# Side-chain swaps in an antibody Fv modeled against a (2Fe-2S)-binding protein

Target, a (2Fe-2S)-binding protein from the Terrabacteria group: MPGQPQEYHVGHISEFPANSHKVVKVAGRSIGIFHIKGQWYGLPNICPHQLGPLCEARELTGTIVATKETNWQRQWAYEGEVVRCPWHGLEFHVPTGQCLALPGIRLRCYKVIIDGEQVRVRL

Starting antibody Fv: VH: EVQLVESGGGVVQPGRSLRLSCAASGFTSDDPGIHWVRQAPGKGPEWVAVIMPEGKYKHSADSVKGRFTISRDNSFNTLYLQMNSLGPEDTAVYYCARSQLGDKDPGHGNSFGFWGQGTLVTVSS VL: QSVLTQPPSVSGAPGQRVTISCTGSSSNDIDDFGVHWYQQLPGRAPKLLIFDDDKRPSGVPDRFSGSKSGTSASLAITGLQTEDEAYYYCQSLDYVQEGLVFGGGTKVTVL

A model of the two together, with the target as the first chain:
């Protein structure tokens, strides 16, 4: 059935400058490719809230957290690692796919593979 | 209360176009998107497209992308589905539908508590 | 085949319990997203029975319940009644389709 991972070429490494992201069309699907802090991530370009194009956000940001681990103190976290859906602003942590406001929602992360100067994504 | 009424269905030949309307009432400022969902005879429903209340945010299924365009006329609270290049596979009852949850409610937001009665489109040579 | 797989039919006698499965793809689409359930009587639009796996809208009898475990969701109907004879569909979000998908449907027959 569907869901067997396959690798697809998405472009040359020069198309993905450091600390940038863009949406590519791969095998009929829209995938956000993120090159941030020396690491590579892939996310689906769909927000589960109301189907907005999650990865078409222009800029990445951080967010404010206050957790048991921060002693409930407000701290800025995840700078440059948060994508905010353009439709309603729902925030996702790019490295993990985790929705930051709704703990029960996590998006699948796609592995991005760098093969020489070629960027590939495993779907 | 939310009411959804579809119109514009009919019999058309393959390759032709048809425009469906969905008259929507009972909206509030926090309404979720409104969807078109179709159902071919003897088959399960198939999601077609969504448009947000403001009319600028929209998304369509790949099966209809490039052929169908969803739009909205805010002056009359009416949604449209412009269907071009119709084929026999597009024969279905077309519903508009929306969630019982508001656009800011927690949860997935993509369940349909409100449906119209549907309008039949038949593509027949 | 539908992305969400349902048995084509189930049956039960009045008063019995029936269950309807909805199985996602090996990509675990329904594990990541909520599953919703609809009842459809002939000639009518679908009616929402269960949303977000196990939540029941106002006006739906509590003999309808939903659950989800792993890649499979289930709708249970207890105290089966003749008016429960209908088609039932599951629905969720799908990564591959980049949109919403429905199961192929299950006919419930009351014997």
């Amino acid at each position: 059935m569907p869901g067997q991972p396959q690798e697809y070429h998405v472009g040359h490494i020069s198309e993905f400058p450091a600390n940038s992201h863009k949406v590519v069309k791969v095998a009929g699907r829209s995938i956000g490719i993120f090159h941030i802090k020396g690491q590579w991530y892939g996310l689906p370009n769909i927000c589960p809230h109301q189907l907005g194009p999650l990865c078409e956000a222009r800029e990445l940001t951080g967010t404010i957290v206050a957790t048991k681990e921060t002693n409930w103190q407000r701290q800025w976290a995840y700078e440059g690692e948060v994508v905010r859906c353009p439709w309603h602003g729902l925030e996702f942590h790019v490295p993990t796919g985790q929705c930051l406001a709704l703990p029960g929602i996590r998006l699948r992360c796609y592995k991005v593979i760098i093969d020489g100067e070629q960027v590939r994504v495993r779907l | 209360e939310v009411q959804l009424v579809e119109s514009g269905g009919g019999v058309v030949q393959p390759g032709r176009s048809l425009r469906l309307s969905c008259a929507a009432s009972g909206f509030t400022s926090d309404d979720p998107g409104i969807h078109w969902v179709r159902q071919a005879p003897g088959k399960g429903p198939e999601w077609v497209a969504v448009i947000m209340p403001e009319g600028k945010y929209k998304h369509s299924a790949d099966s209809v992308k490039g052929r169908f365009t969803i739009s909205r006329d805010n002056s009359f609270n009416t949604l449209y589905l412009q269907m071009n290049s119709l084929g026999p596979e597009d024969t279905a009852v077309y519903y508009c539908a929306r969630s019982q949850l508001g656009d800011k409610d927690p949860g997935h937001g993509n369940s349909f508590g409100f449906w119209g009665q549907g309008t039949l489109v038949t593509v027949s040579s | 085949q539908s992305v969400l797989t349902q048995p084509p039919s189930v049956s039960g006698a009045p008063g019995q319990r029936v269950t309807i499965s909805c199985t996602g793809s090996s990509s675990n689409d329904i594990d990541d997203f909520g599953v919703h359930w609809y009842q459809q009587l002939p000639g009518r639009a679908p009616k929402l029975l269960i949303f977000d796996d196990d939540k029941r809208p106002s006006g739906v009898p509590d003999r309808f319940s939903g659950s989800k475990s792993g890649t499979s969701a289930s709708l249970a109907i207890t105290g089966l009644q003749t008016e429960d004879e209908a088609y039932y569909y599951c629905q969720s979000l799908d990564y591959v389709q980049e949109g919403l998908v429905f199961g192929g449907g299950t006919k419930v027959t009351v014997l």

The site comprised target loops bearing I46 to L51, W87 and H88, and I105 to R108, along with strand residues R29, S30 and P44. Antibody residues are marked HC (heavy chain) or LC (light chain) and numbered sequentially along each chain; residues without either mark belong to the target.

All structures were modeled, and every binding outcome was a prediction drawn from those models rather than a measurement. Each variant was built on, and compared with, the best design up to that point, called the incumbent.

## LC L93R

LC L93, in CDR-L3, rested against target I46, P48 and L51. Binding was evaluated for the swap to arginine, which was predicted to hurt it severely. The variant yielded no reliable model of the complex, so its contacts could not be read. A long, charged side chain was probably a poor match for this nonpolar patch. The starting design remained the incumbent.

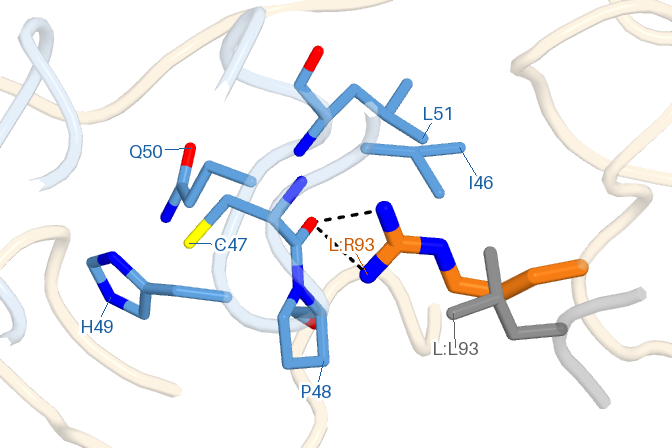
LC L93R near target I46, P48 and L51, with the old side chain in gray, the new one in orange and target residues in blue. Dashes in these pictures mark polar contacts in a single prediction; only those that persist from model to model count as bonds in the text.

## LC G34Y

LC G34, in CDR-L1, had no consistent contact with the target. Introducing tyrosine gave essentially no shift in predicted binding. The ring lay against target I105 and the backbone of LC S26 gained a hydrogen bond to R108, while HC Y57 lost its bond to the P86 backbone. There was evidently room for a ring, but gains and losses may have canceled. The incumbent was unchanged.

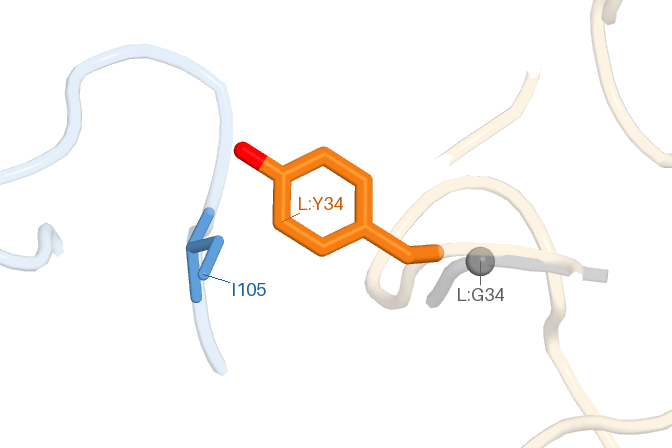
LC G34Y beside target I105.

## HC D105H

HC D105, in CDR-H3, only grazed target H49. The histidine variant was predicted to be affinity-enhancing and became the incumbent. The new side chain also merely grazed H49, so the contacts did not explain the gain. Removing a negative charge from an acidic loop may have contributed.

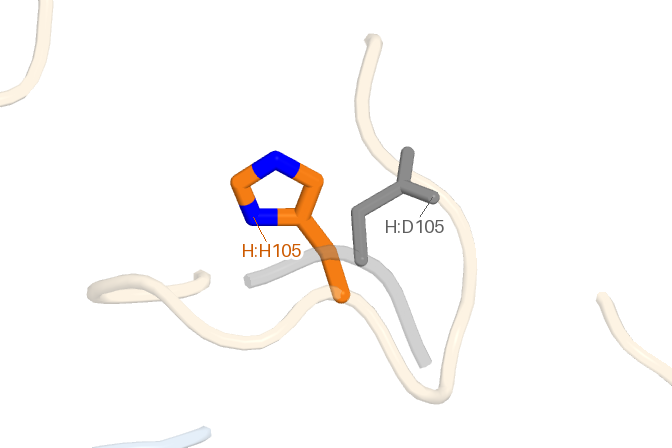
HC D105H, with no target residue close enough to be drawn.

## HC G109L + LC D29S + LC L93S

HC G109, in CDR-H3, shared a backbone-to-backbone hydrogen bond with target H49. LC D29, in CDR-L1, formed a salt bridge with R108, and LC L93 covered I46, P48 and L51. When evaluated together, the swaps hurt predicted binding and were dropped.

HC L109 kept the backbone bond and added packing against H49 and Q50, but the serines barely reached the target: LC S29 brushed R108 and LC S93 brushed L51. In CDR-H3, HC H108 gained a hydrogen bond to P48, while HC D103 lost its backbone bonds to H49 and Q50 and HC N110 lost its bond to H49. Giving up a charge pair and nonpolar cover plausibly outweighed the new contacts, although no single swap could be blamed.

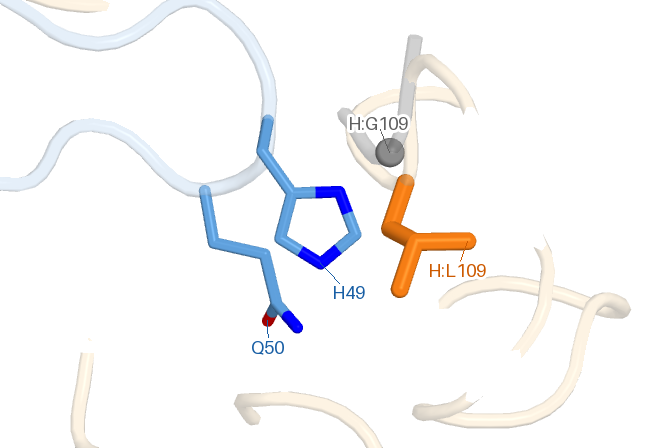
HC G109L beside target H49 and Q50.

## HC N110L + LC F33V + LC E98W

HC N110, in CDR-H3, hydrogen-bonded to the backbone of target P48 and H49 and leaned on L51. LC F33, in CDR-L1, lay against P48. LC E98, in CDR-L3, contacted R29 and S30 and bonded to the S30 backbone. Introducing all three swaps brought a decline in predicted binding, and the incumbent stood.

HC L110 touched Q50 and L51 but lacked the amide needed for the former bonds, and LC V33 had no lasting contact. LC W98 left R29, lay against S30, I46 and P53, and bonded to the L51 backbone. HC D103 also lost hydrogen bonds to Q50 and H88 while gaining one to H49. The added nonpolar contact apparently did not repay the lost polar ones, but the swaps' shares were unresolved.

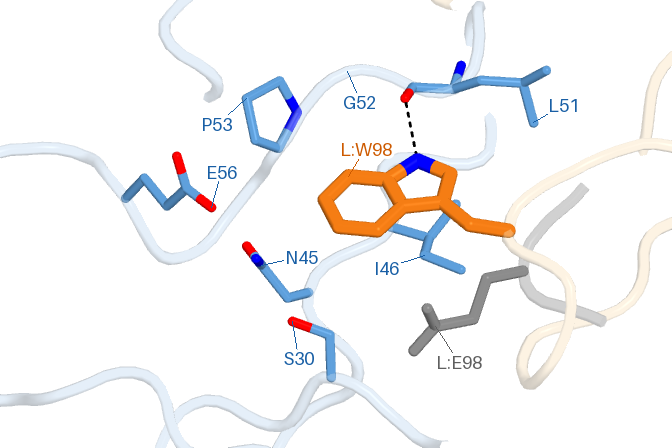
LC E98W among target S30, I46, L51 and P53.

## LC G99E

LC G99, in CDR-L3, made only glancing contact with target I46. The glutamate variant was predicted to be strongly affinity-lowering and was discarded. No dependable binding pose emerged. Glycine may have allowed a tight fit or a loop shape that glutamate could not, and a charge beside I46 may have added to the cost.

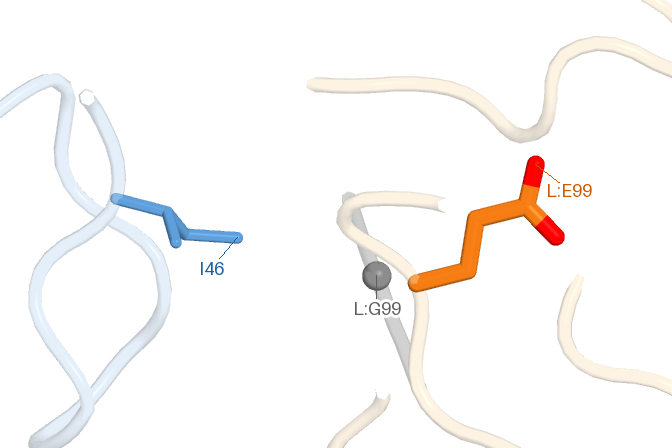
LC G99E next to target I46.

## HC K104L

HC K104, in CDR-H3, scarcely touched target H49. Binding was evaluated for leucine, which neither helped nor hurt the prediction appreciably. The leucine had no stable target contact. HC P106 settled against H49 and L90, and LC F33 against L107, whereas HC D103 lost hydrogen bonds to H49 and Q50. The loop seemed to exchange one set of contacts for another of similar worth, and the swap was not kept.

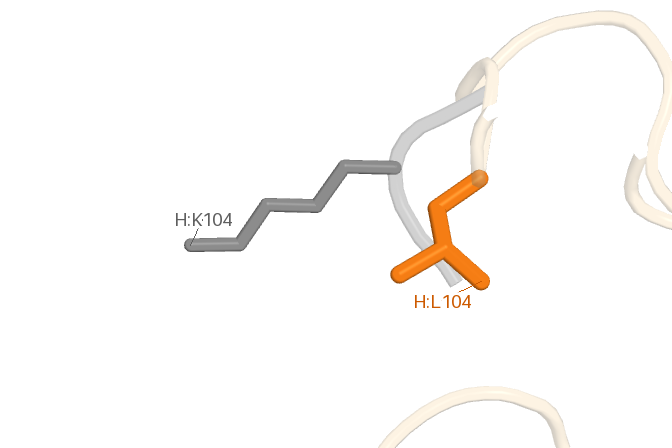
HC K104L, with the old binder laid onto the new pose and no target residue near enough to be drawn.

## HC N110Y

Here HC N110, with its hydrogen bonds to the target backbone at P48 and H49 and its contact with L51, was changed alone. Introducing tyrosine lowered predicted binding, so asparagine stayed. The ring only skimmed H49 and L51, the asparagine's bonds were gone, and HC D103 lost its backbone bond to Q50. As with the earlier leucine, the result suggested that a compact amide suited this stretch of exposed backbone better than added bulk did.

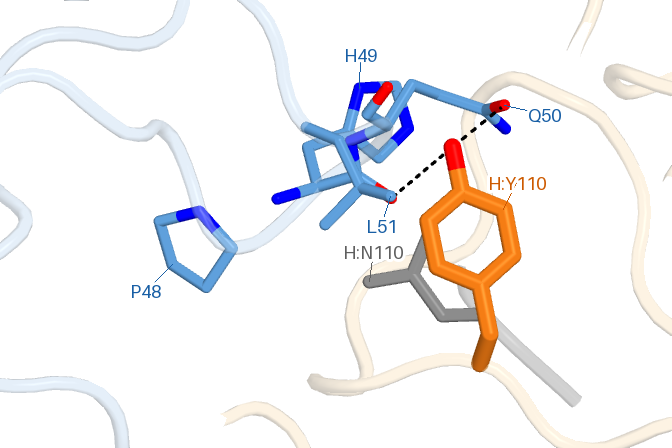
HC N110Y beside target P48, H49, Q50 and L51.

## HC M52Q + HC Y57R + LC G34Y

In CDR-H2, HC M52 sat against target Q50, W87 and H88, and HC Y57 against W87. LC G34 had no regular partner. The combined variant was predicted to be affinity-enhancing and became the incumbent, carrying HC D105H with it.

HC Q52 hydrogen-bonded to Q50 and H88, HC R57 bonded to the W87 backbone, and both still packed against W87. LC Y34 just brushed I105, and HC D103 gave up its backbone bond to Q50 and its packing on H88. Glutamine and arginine can lie along a ring while offering polar tips to nearby groups, which may have suited this mixed surface. LC G34Y had been neutral alone, pointing toward the HC pair, though neither member was isolated.

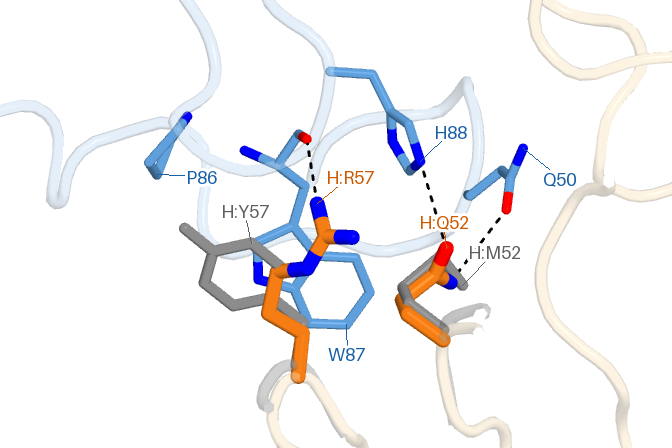
HC M52Q + HC Y57R around target Q50, P86, W87 and H88.

## LC F33L

In the new incumbent, LC F33 pressed against target P48 and L107. Binding was evaluated for leucine, which was predicted to help, and this variant took over as the incumbent.

The leucine itself only lightly touched P48, G104, I105 and R106. Its neighbor LC D32, however, gained packing and a backbone-to-backbone hydrogen bond with R106, while LC Y95 picked up I46 and lost its bond to the R108 backbone. The smaller side chain may have let CDR-L1 settle closer to the target loop. Valine had appeared here only among other swaps, so the benefit of shrinking further remained unknown.

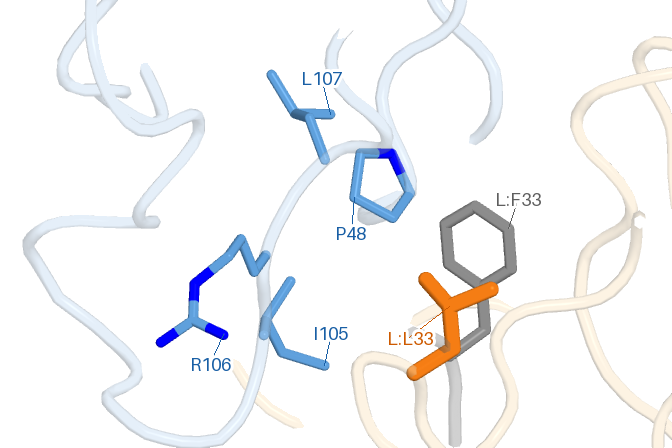
LC F33L among target P48, I105, R106 and L107.

## HC R57L

HC R57 lay along target W87 and hydrogen-bonded to its backbone. Introducing leucine produced a decline in predicted binding, and arginine was retained. Leucine preserved the packing but not the bond, and the distant salt bridge from LC D29 to R108 also disappeared. Arginine and the original tyrosine could each reach the target backbone with a hydrogen bond, so packing alone was probably insufficient here.

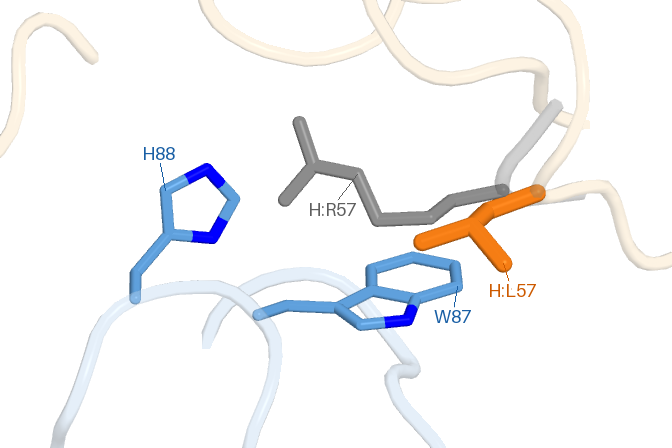
HC R57L beside target W87 and H88.

## HC K56S

HC K56, in CDR-H2, had no persistent target contact. The serine variant was predicted to be roughly affinity-preserving and did not replace the incumbent. Serine likewise stayed clear of the target, although the adjacent HC R57 gained a hydrogen bond to the P86 backbone. The position appeared to lie outside the working interface.

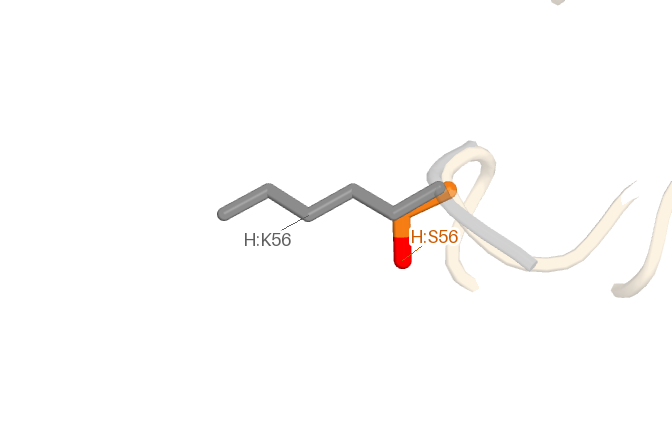
HC K56S, with no target residue within drawing range.

## HC G109S + LC D31S + LC D32P

HC G109 now lightly touched target P48, H49 and Q50, and LC D31, in CDR-L1, grazed G104. LC D32 engaged R106 through packing, a backbone hydrogen bond and a salt bridge. Evaluated as a set, the swaps were predicted to hurt binding and were not adopted.

HC S109 only brushed H49, and LC S31 had no steady partner. LC P32 retained the packing and backbone bond but could not pair with the charge of R106. Target R108 also lost its salt bridge to LC D29 and its hydrogen bond to LC S26. A loosened hold on both arginines was a likely cause, though the swaps were not tested separately.

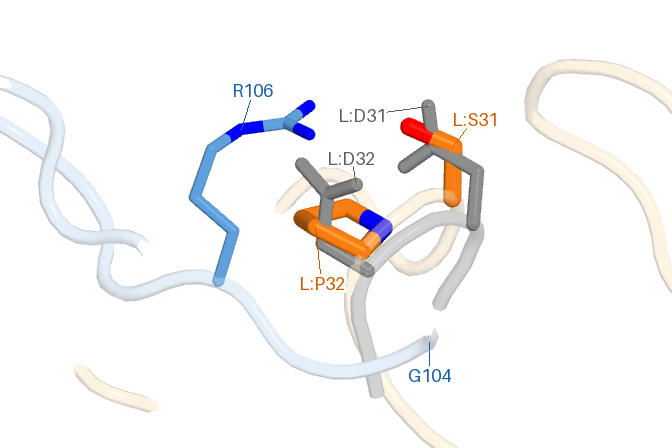
LC D32P + LC D31S near target G104 and R106.

## HC H59G

HC H59, in CDR-H2, made marginal contact with target I46 and L51. Introducing glycine weakened predicted binding, and the incumbent was kept. Glycine had no consistent target contact. So small a loss of contact did not readily explain the result; histidine may have helped enclose the nonpolar patch, or glycine may have loosened the antibody's backbone.

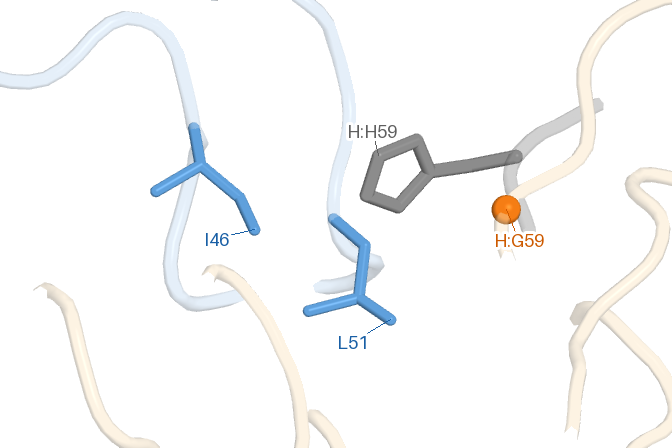
HC H59G near target I46 and L51.

## The resulting design

The best design carried HC M52Q + HC Y57R + HC D105H + LC F33L + LC G34Y. Its predicted binding was far better than that of the starting Fv, and its interface was modeled with confidence.

Final sequence: VH: EVQLVESGGGVVQPGRSLRLSCAASGFTSDDPGIHWVRQAPGKGPEWVAVIQPEGKRKHSADSVKGRFTISRDNSFNTLYLQMNSLGPEDTAVYYCARSQLGDKHPGHGNSFGFWGQGTLVTVSS VL: QSVLTQPPSVSGAPGQRVTISCTGSSSNDIDDLYVHWYQQLPGRAPKLLIFDDDKRPSGVPDRFSGSKSGTSASLAITGLQTEDEAYYYCQSLDYVQEGLVFGGGTKVTVL

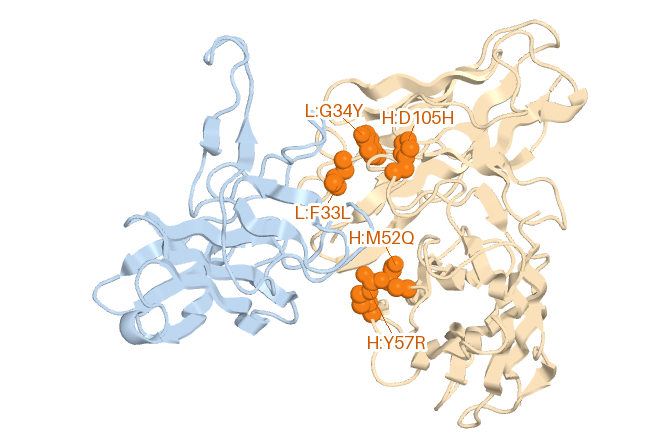
The whole final complex, with the target in pale blue, the binder in pale orange and side chains that differ from the start as orange spheres.

## What the predictions favored against this target

The predictions favored nonpolar cover over target I46, P48 and L51, supplied by LC L93, LC Y95, LC L100, HC W47 and HC V50. Beside this patch, they favored a small amide at HC 110 to bond with the P48 and H49 backbone. At W87 they favored side chains combining packing with hydrogen-bonding ability, most clearly HC R57. The evidence for HC Q52 was weaker, since it arrived in a group and showed only W87 packing in the final model.

Acidic residues at LC 29 and LC 32 matched target R108 and R106, and leucine was preferred to phenylalanine at LC 33, while LC E98 contacted R29 and the S30 backbone. Histidine was favored over aspartate at HC 105 for reasons that remained unclear. HC 56, HC 104 and LC 34 tolerated the swaps tried.

The predictions argued most strongly against arginine at LC 93 and glutamate at LC 99, both charges near the nonpolar patch. They also disfavored bulk at HC 110, a purely nonpolar side chain at HC 57, glycine at HC 59 and, on the evidence of combined swaps, removal of the CDR-L1 aspartates that faced the target's arginines.